# Designing a minibinder for a cyanobacterial maturation protease

The target is the nickel-type superoxide dismutase maturation protease from Cyanobacteriota. The site combines a largely hydrophobic helix with neighbouring strands and loops.

Target sequence: MSVNPSFETAPSPPSQLRSSHPTDVVLWLLRLRRRFRVVGESMQPLLVASTEVLINPFAYRQSRPSPGDLVVAYHPHQPGLRLIKWVVYVEAEGCFLKGLNAAASTDSREFGLVPWERIVGQVVCRFP

Starting binder, 80 residues: GKSPLEQFAEYARRHARSPEEVEAAAARFFMAALREEGIDPREVLSLRSPEERRILARLAREYYEMLREALREARERLAQ

Co-folded model of the target and the binder:
């Protein structure tokens, strides 16, 4: 078993995602948020298919994702496929991502760490 | 003439066919409303004037309320 430098207690998976506020709409209208439509069941019960969320695509320009963040990322091996997952831990090369619904999620348990450049942005809120 | 918010409302009722068209129109007219108030949309995150912040909050609320309703209506039209 490899020693993980992040041996501190891993954060709990996210249990709720807040609704949008007028400030989020302002940022969306200014193109500082992107709308993402959830596909699949990997984030149930938090997010059901066809639910929409707002993403901050600039969240990680000056910092890396942290454990507990909810992110959208490109699949490391399937061109153009985007996934919504949460960050379990981070390493020098990238993030270990998982879905909340383990039985319905294809994630880092299968494809390993997701490189930093594959992270599209941080999920902020439901939309609307 | 009509305010940008009134123009957005009219556009959403008469012209927009999809949630995507509604949100694109909302963004366009919101930016026009900011410019009418003398606020550069590119500098909204760095506003320091309390008056400008109040104007932003008012516009954000108005567009949020209109956008929610317009999106609901657009989705209902697609479901029919």
């Amino acid at each position: 078993m490899s020693v993980n430098p992040s041996f501190e207690t891993a954060p709990s998976p996210p249990s709720q995602l807040r609704s949008s506020h007028p400030t989020d709409v302002v940022l969306w209208l200014l193109r500082l948020r992107r709308r993402f439509r959830v596909v699949g069941e990997s984030m149930q019960p938090l997010l059901v298919a066809s639910t929409e969320v707002l993403i901050n695509p600039f969240a990680y320009r000056q910092s890396r994702p942290s454990p507990g963040d909810l992110v959208v990322a490109y699949h490391p091996h399937q061109p153009g496929l985007r996934l919504i997952k949460w960050v379990v831990y981070v390493e020098a090369e990238g993030c270990f991502l998982k879905g909340l619904n383990a039985a319905a999620s294809t994630d880092s348990r299968e494809f390993g760490l997701v490189p930093w450049e594959r992270i599209v942005g941080q999920v902020v809120c439901r939309f609307p | 003439g009509k305010s940008p918010l009134e123009q957005f409302a009219e556009y959403a009722r008469r012209h927009a066919r999809s949630p995507e068209e509604v949100e694109a129109a909302a963004a366009r007219f919101f930016m026009a409303a900011l410019r009418e108030e003398g606020i550069d949309p590119r500098e909204v995150l760095s506003l320091r004037s309390p008056e400008e912040r109040r104007i932003l909050a008012r516009l954000a609320r108005e567009y949020y309320e209109m956008l929610r309703e317009a999106l609901r209506e657009a989705r209902e039209r697609l479901a029919q």

At the start, the binder's second and third helices and the loop between them cover the target helix from Pro22 to Leu30. Binder Glu20 and Glu23 form salt bridges with target Arg35, while binder Arg68 and Leu71 reach the target's last residues. Nothing here is measured in a lab: every structure and effect is a computed prediction.

## Candidate 1

Problem: Could the binder mutations His15Arg, Ala32Arg and Tyr63Phe boost affinity for the target?

Solution: No, predicted binding stays about level. Binder positions 15 and 32, in the first and second helices, make no lasting target contact before or after. Position 63, in the third helix, only grazes target Leu29, with or without its hydroxyl. Binder Ala27 loses its packing against that leucine at no evident net cost. The starting design is kept.

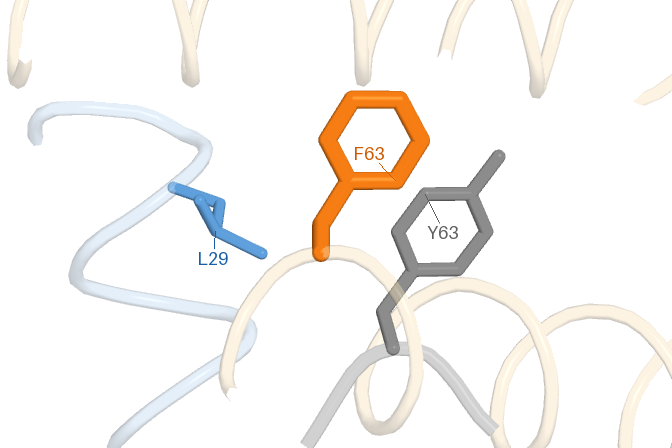
Tyr63Phe beside target Leu29, with the old side chain in gray, the new one in orange and the target residue in blue. The close-ups each come from a single predicted structure, whose polar contacts are dashed; a bond that most other predictions lack is treated as absent in the text.

## Candidate 2

Problem: Should Glu23Gln on its own be avoided?

Solution: Yes, predicted binding drops. Glu23, in the binder's second helix, lies against target Trp28 and Arg35 and pairs with the arginine's charge. Glutamine is similar in size but neutral, so losing the salt bridge may be costly in this setting. The variant cannot be placed reliably on the target and is set aside.

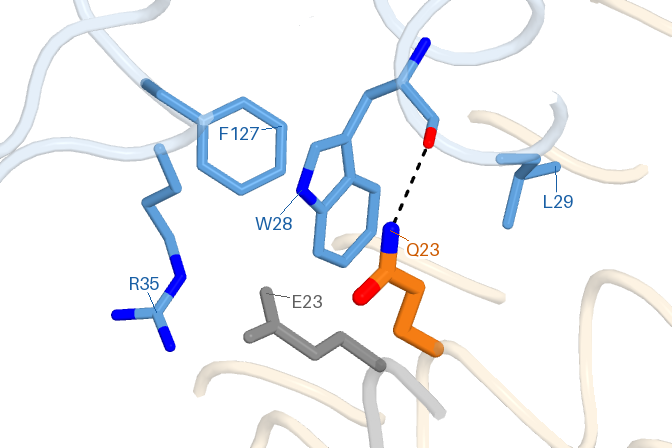
Glu23Gln with target Trp28, Leu29, Arg35 and Phe127.

## Candidate 3

Problem: What does Glu23Arg do to binding?

Solution: It weakens predicted binding. The mutation replaces an acidic partner of target Arg35 with a longer, positive side chain. Repulsion is a plausible cause, although the modelled complex is too uncertain to show it. The starting design stays.

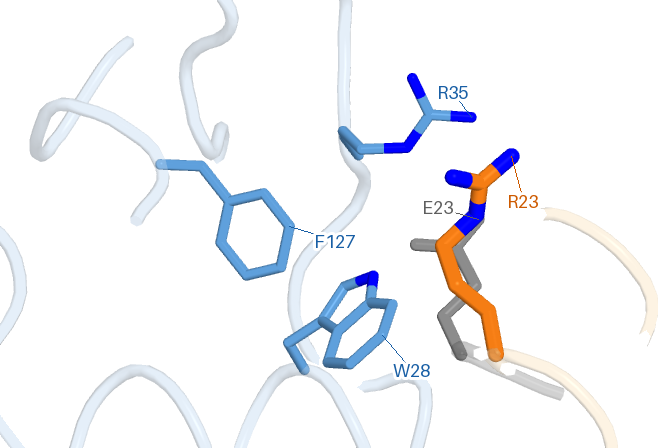
Glu23Arg with target Trp28, Arg35 and Phe127.

## Candidate 4

Problem: Up, down or flat: where does Ala27Ile take binding?

Solution: Down, by prediction. Ala27, in the binder's second helix, rests its methyl group against target Leu29. Isoleucine offers more hydrophobic surface, but its branched bulk may not fit where the helices meet. No dependable arrangement emerges, and alanine is retained.

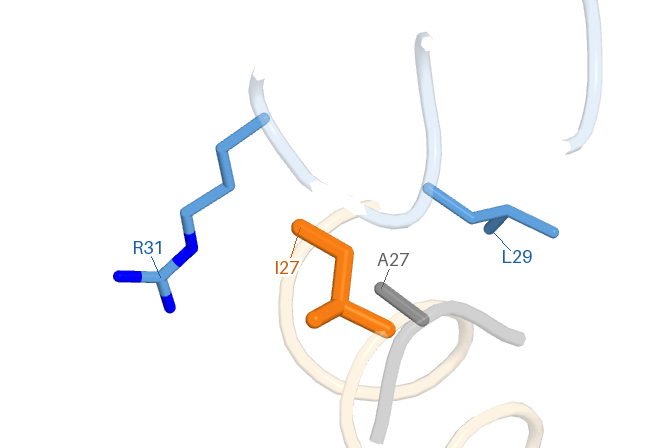
Ala27Ile near target Leu29 and Arg31.

## Candidate 5

Problem: Characterise the binding outcome of Glu23Gln, Ala24Glu and Tyr64Arg together.

Solution: Greatly improved predicted binding. Binder Gln23 gives up the salt bridge to target Arg35, but hydrogen-bonds to the backbone of target Trp28 and to target Arg31, packing against both. Binder Glu24 brushes that Arg31, whereas alanine had no steady contact. In the third helix, binder Arg64 keeps the tyrosine's contact with target Val25, adds target Pro22 and donates a hydrogen bond to the backbone of target Ser20.

Elsewhere, binder Pro19, Leu45 and Arg61 gain packing against target Arg35, Leu30 and Pro22, respectively. The new hydrogen bonds may secure both ends of the target helix, though this candidate cannot assign credit to any one mutation. All three are carried forward in the best design so far.

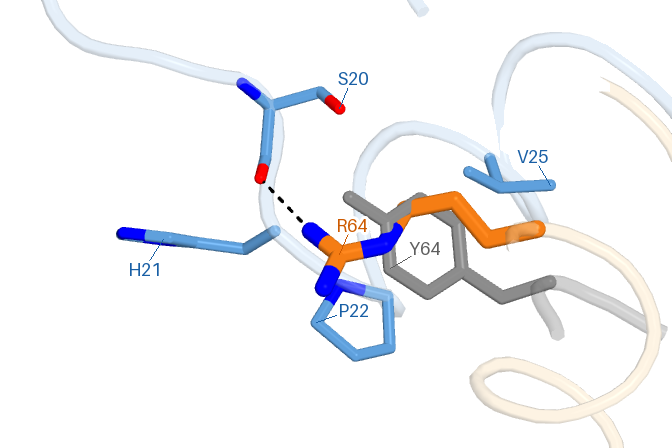
Tyr64Arg with target Ser20, His21, Pro22 and Val25.

## Candidate 6

Problem: Does Met31Leu reduce binding to the target?

Solution: Yes, predicted binding falls sharply. Met31, in the binder's second helix, only skims target Leu30, and the leucine variant has no trustworthy placement. Leucine branches where methionine is slender and flexible, but so light a contact does not explain so large a loss. Methionine stays.

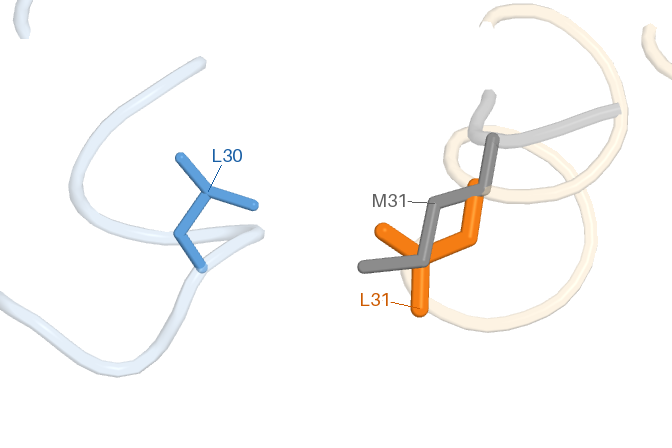
Met31Leu beside target Leu30.

## Candidate 7

Problem: Could Leu45Phe boost the binder's affinity?

Solution: No, it is predicted to reduce binding. Leu45, in the loop between the binder's second and third helices, sits against target Leu27 and Leu30. Phenylalanine keeps both and also reaches target Val26 and Leu32, yet the design fares worse. Perhaps a flat ring matches this aliphatic surface less well, though the contacts alone do not show why. Leucine is kept.

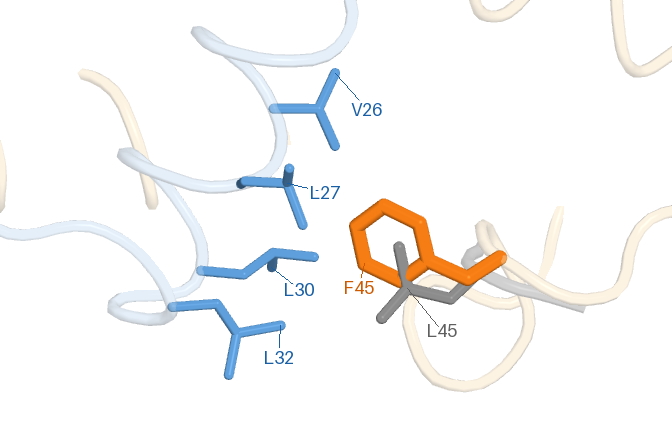
Leu45Phe with target Val26, Leu27, Leu30 and Leu32.

## Candidate 8

Problem: Should the reversion Arg64Tyr be avoided?

Solution: Yes, predicted binding drops steeply, and the binder's position becomes uncertain. Binder Arg64 lies along target Pro22 and Val25 while bonding to the backbone of target Ser20, a combination that a rigid tyrosine probably cannot reproduce. This single reversion shows that the arginine matters when binder Gln23 and Glu24 are present, and it is retained.

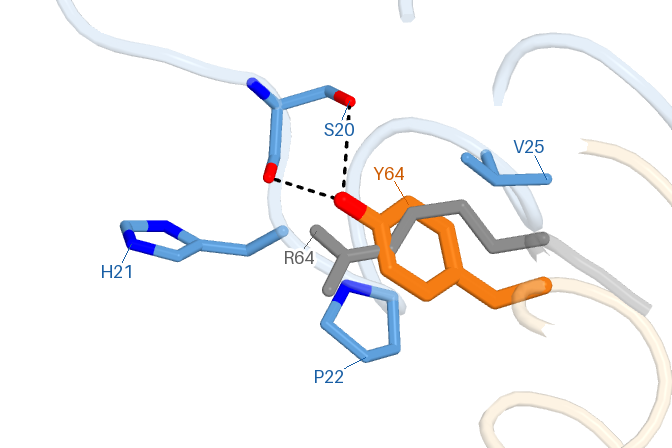
Arg64Tyr with target Ser20, His21, Pro22 and Val25.

## Candidate 9

Problem: What does Leu71Ile do to binding?

Solution: It greatly weakens predicted binding. Leu71, in the binder's third helix, nestles against target Phe127 and Pro128. Isoleucine is the same size but branches nearer the backbone, which may disturb that fit or the helix itself. There is no reliable complex to distinguish these explanations. Leucine stays.

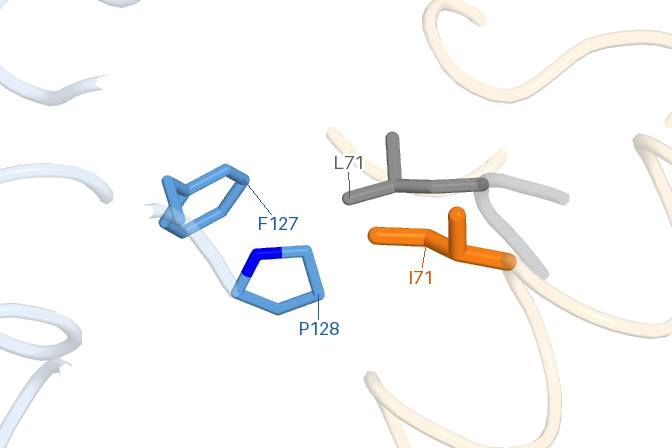
Leu71Ile beside target Phe127 and Pro128.

## Candidate 10

Problem: Up, down or flat: how does Glu20Asp affect binding?

Solution: Predicted binding goes down. Glu20, in the binder's second helix, forms a salt bridge with target Arg35, whereas aspartate scarcely reaches it. The charge is unchanged, so the side chain, one methylene shorter, probably lacks the necessary length. Glutamate is kept.

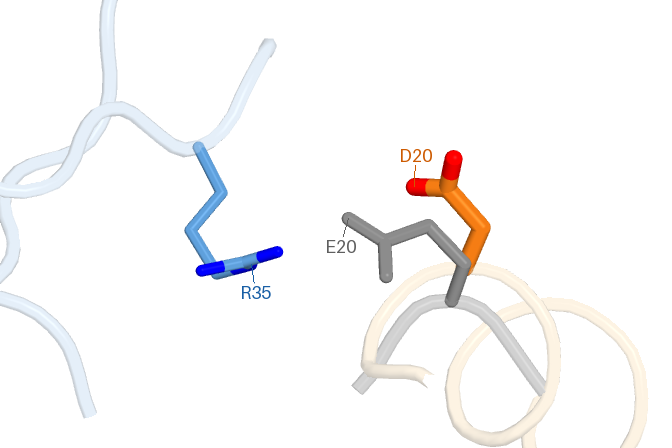
Glu20Asp near target Arg35.

## Candidate 11

Problem: Characterise the binding outcome of Gln23Trp.

Solution: Severely impaired binding is predicted. Binder Gln23 hydrogen-bonds to the target's Trp28 backbone and to its Arg31. Tryptophan replaces that compact amide with a large ring system that probably neither fits nor makes the same bonds. No convincing placement results, so glutamine stays.

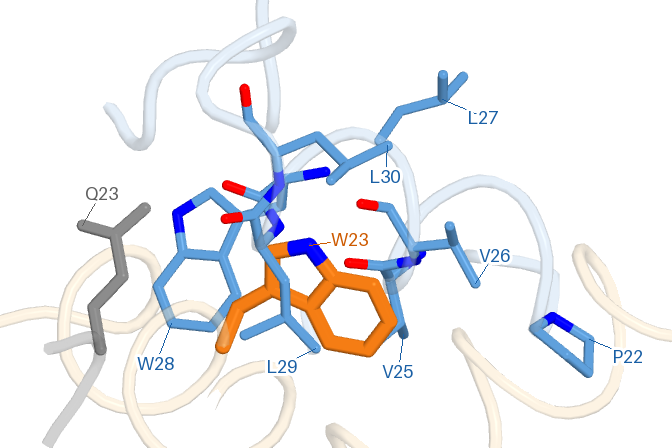
Gln23Trp laid onto the earlier design's pose, with target residues including Val25, Trp28 and Leu29.

## Candidate 12

Problem: Do Val22Ile, Met31Ala and Leu45Phe together reduce binding?

Solution: Yes, they reduce predicted binding greatly and leave the arrangement in doubt. Beforehand, binder Val22 has no steady target contact, binder Met31 lightly touches target Leu30, and binder Leu45 covers target Leu27 and Leu30. Leu45Phe is unfavorable alone, and trimming the methionine may add to the harm, but the shares cannot be separated. None is kept.

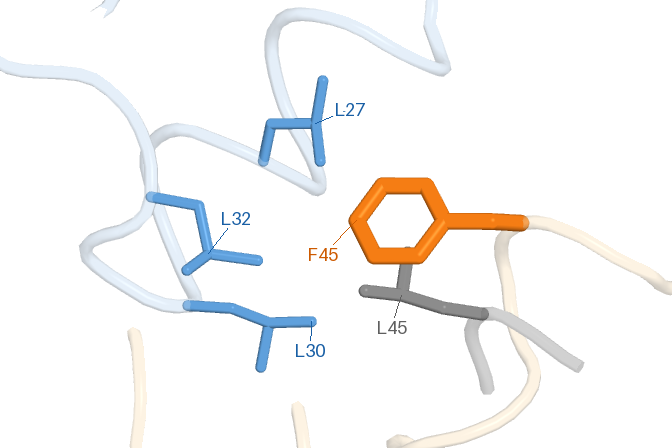
Leu45Phe with target Leu27, Leu30 and Leu32.

## Candidate 13

Problem: Could Glu20Val, Ala27Trp and Arg68Phe boost affinity?

Solution: No, much weaker binding is expected. Valine cannot form the salt bridge to target Arg35, and tryptophan adds bulk where alanine just meets target Leu29. In the third helix, binder Arg68 packs against target Pro128 and hydrogen-bonds to its backbone, a bond that a phenylalanine side chain cannot make. Any of these could contribute, and the new contacts are uncertain. All three mutations are discarded.

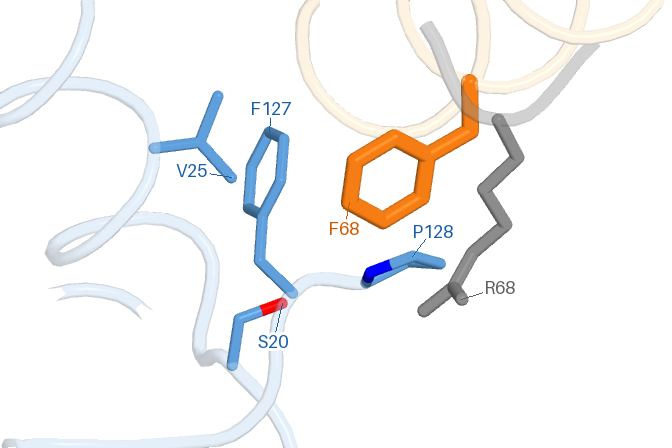
Arg68Phe with target Ser20, Val25, Phe127 and Pro128.

## Candidate 14

Problem: Should Glu20Thr be avoided?

Solution: Yes, modelled binding drops. Threonine hydrogen-bonds to target Arg35, but this neutral contact appears to be a poor substitute for glutamate's salt bridge. Binder Gln23 also loses its hydrogen bond to target Arg31. The best design so far is unchanged.

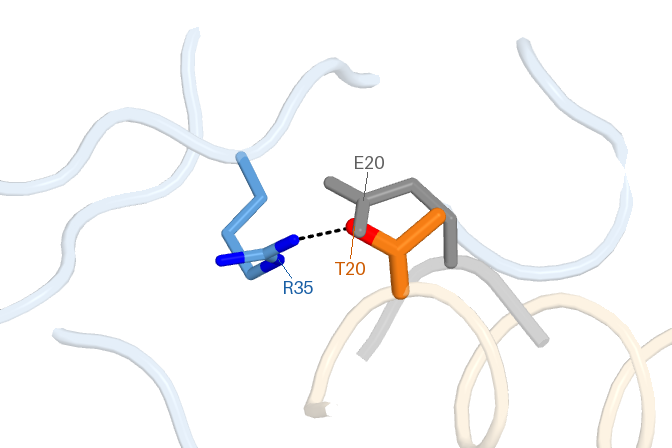
Glu20Thr beside target Arg35.

## Candidate 15

Problem: What do Gln23Ile, Ala27Lys and Phe30Asp do to binding?

Solution: They weaken predicted binding severely. Isoleucine removes the amide that bonds to target Trp28 and Arg31, and lysine brings a charge near target Leu29. Aspartate replaces a ring in the binder's second helix that covers target Val26 and Leu29. Charges plausibly suit this oily surface badly, but with three mutations and no dependable structure, none can be singled out. None is carried forward.

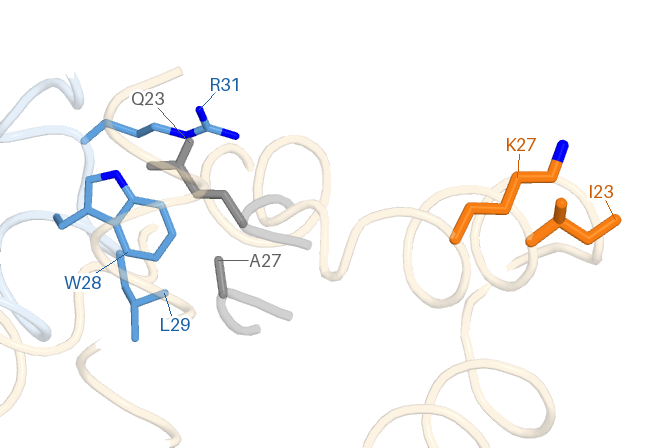
Gln23Ile and Ala27Lys laid onto the earlier design's pose, with target Trp28, Leu29 and Arg31.

## Candidate 16

Problem: Up, down or flat: how does Leu78Glu affect binding?

Solution: Up, by prediction. Position 78 lies in the binder's C-terminal tail, where neither residue makes steady target contact. Elsewhere, binder Arg64 gains a further hydrogen bond to target Ser20. Glutamate may suit a solvent-facing position better than leucine, but local contacts do not explain the gain. The mutation joins the best design so far.

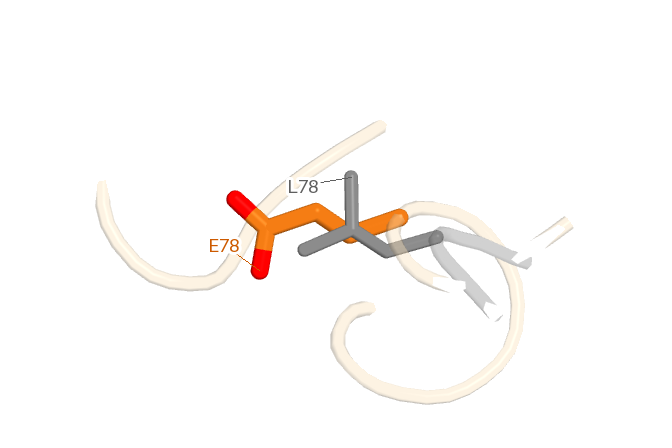
Leu78Glu, with no target residue close enough to be drawn.

## Candidate 17

Problem: Characterise the binding outcome of Leu45Trp.

Solution: Strongly impaired predicted binding. Tryptophan contacts target Leu30, as leucine does in the best design so far, but the neighbouring binder Val44 loses its own contact with that residue. Taken with the phenylalanine result, this suggests that the loop accommodates aromatic bulk poorly. Leucine stays.

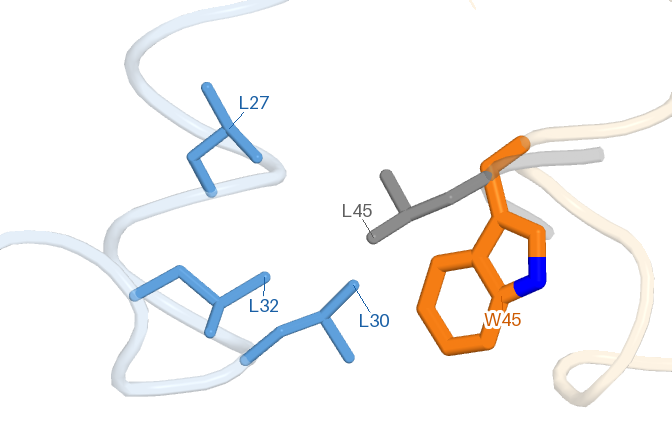
Leu45Trp with target Leu27, Leu30 and Leu32.

## Candidate 18

Problem: Does Ala74Phe reduce binding to the target?

Solution: No, it increases predicted binding. Neither residue at position 74, just beyond the binder's third helix, touches the target steadily, but the binder shifts. Binder Ala57, Arg64 and Leu71 gain packing against target Pro22, Pro128 and Arg35, respectively. Target Arg35 loses its contact with binder Pro19 and its salt bridge with binder Glu20, and binder Val44 leaves target Leu30. The benefit seems indirect, perhaps arising from this reseating. The mutation is carried forward.

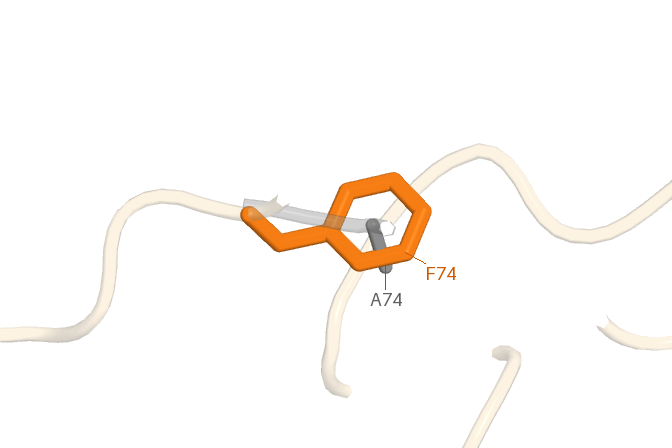
Ala74Phe with the old binder laid onto the new pose and no target residue close enough to be drawn.

## Candidate 19

Problem: Could Gln23Ser boost affinity for the target?

Solution: No, it is predicted to reduce binding greatly. Binder Gln23 rests against target Trp28 and hydrogen-bonds to its backbone. Serine instead contacts target Leu32, with the binder in a different orientation. It is probably too short to preserve the original bond, and glutamine is retained.

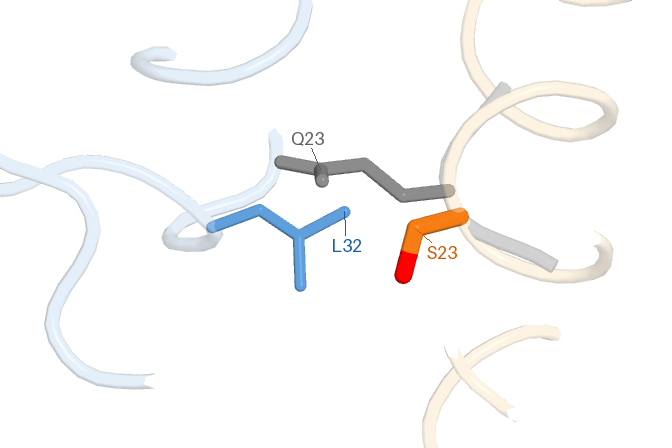
Gln23Ser near target Leu32, with the old binder laid onto the new pose.

## The final design

The overall best is candidate 18, carrying Glu23Gln, Ala24Glu, Tyr64Arg, Ala74Phe and Leu78Glu. It is predicted to bind far better than the start, and its interface is modelled with confidence.

Final sequence: GKSPLEQFAEYARRHARSPEEVQEAAARFFMAALREEGIDPREVLSLRSPEERRILARLAREYREMLREALREFREREAQ

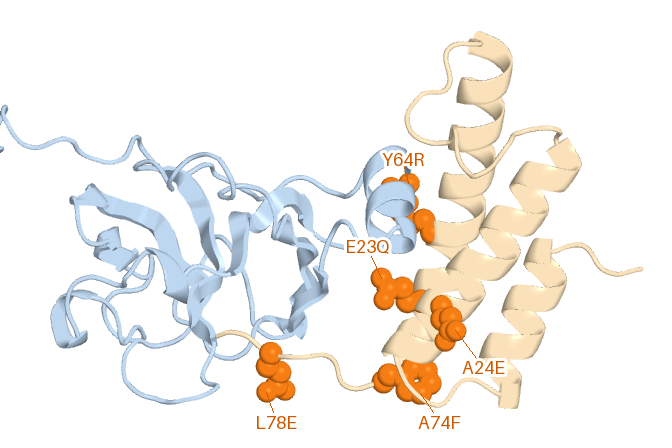
The whole final complex, with the target in pale blue, the binder in pale orange and side chains that differ from the start as orange spheres.

## What does this target want from a binder?

The predictions favor hydrophobic cover for the target helix, flanked by hydrogen bonds to the target backbone. Binder Ala27, Phe30, Val44, Leu45, Leu56, Ala57, Ala60, Leu67 and Leu71 supply the cover. Binder Gln23, Arg64 and Arg68 bond to the backbone of target Trp28, Ser20 and Pro128, respectively. Context matters: Glu23Gln is unfavorable alone, yet alongside binder Glu24 and Arg64, glutamine outperforms each replacement tried.

In the final model, the binder's tail also lies along the target's strands, with binder Arg77, Ala79 and Gln80 making backbone hydrogen bonds to target Arg37, Val39, Arg82 and Ile84. Phenylalanine at binder position 74 and glutamate at 78 are favored, apparently indirectly. At binder position 20, glutamate beats aspartate and threonine while its salt bridge exists, although the final design does without that bridge.

The predictions disfavor added bulk at binder position 27, aromatic rings at 45, a return to tyrosine at 64, and arginine, tryptophan or serine at 23. Even the conservative Met31Leu and Leu71Ile carry large predicted costs, suggesting that side-chain shape matters here as well as hydrophobicity.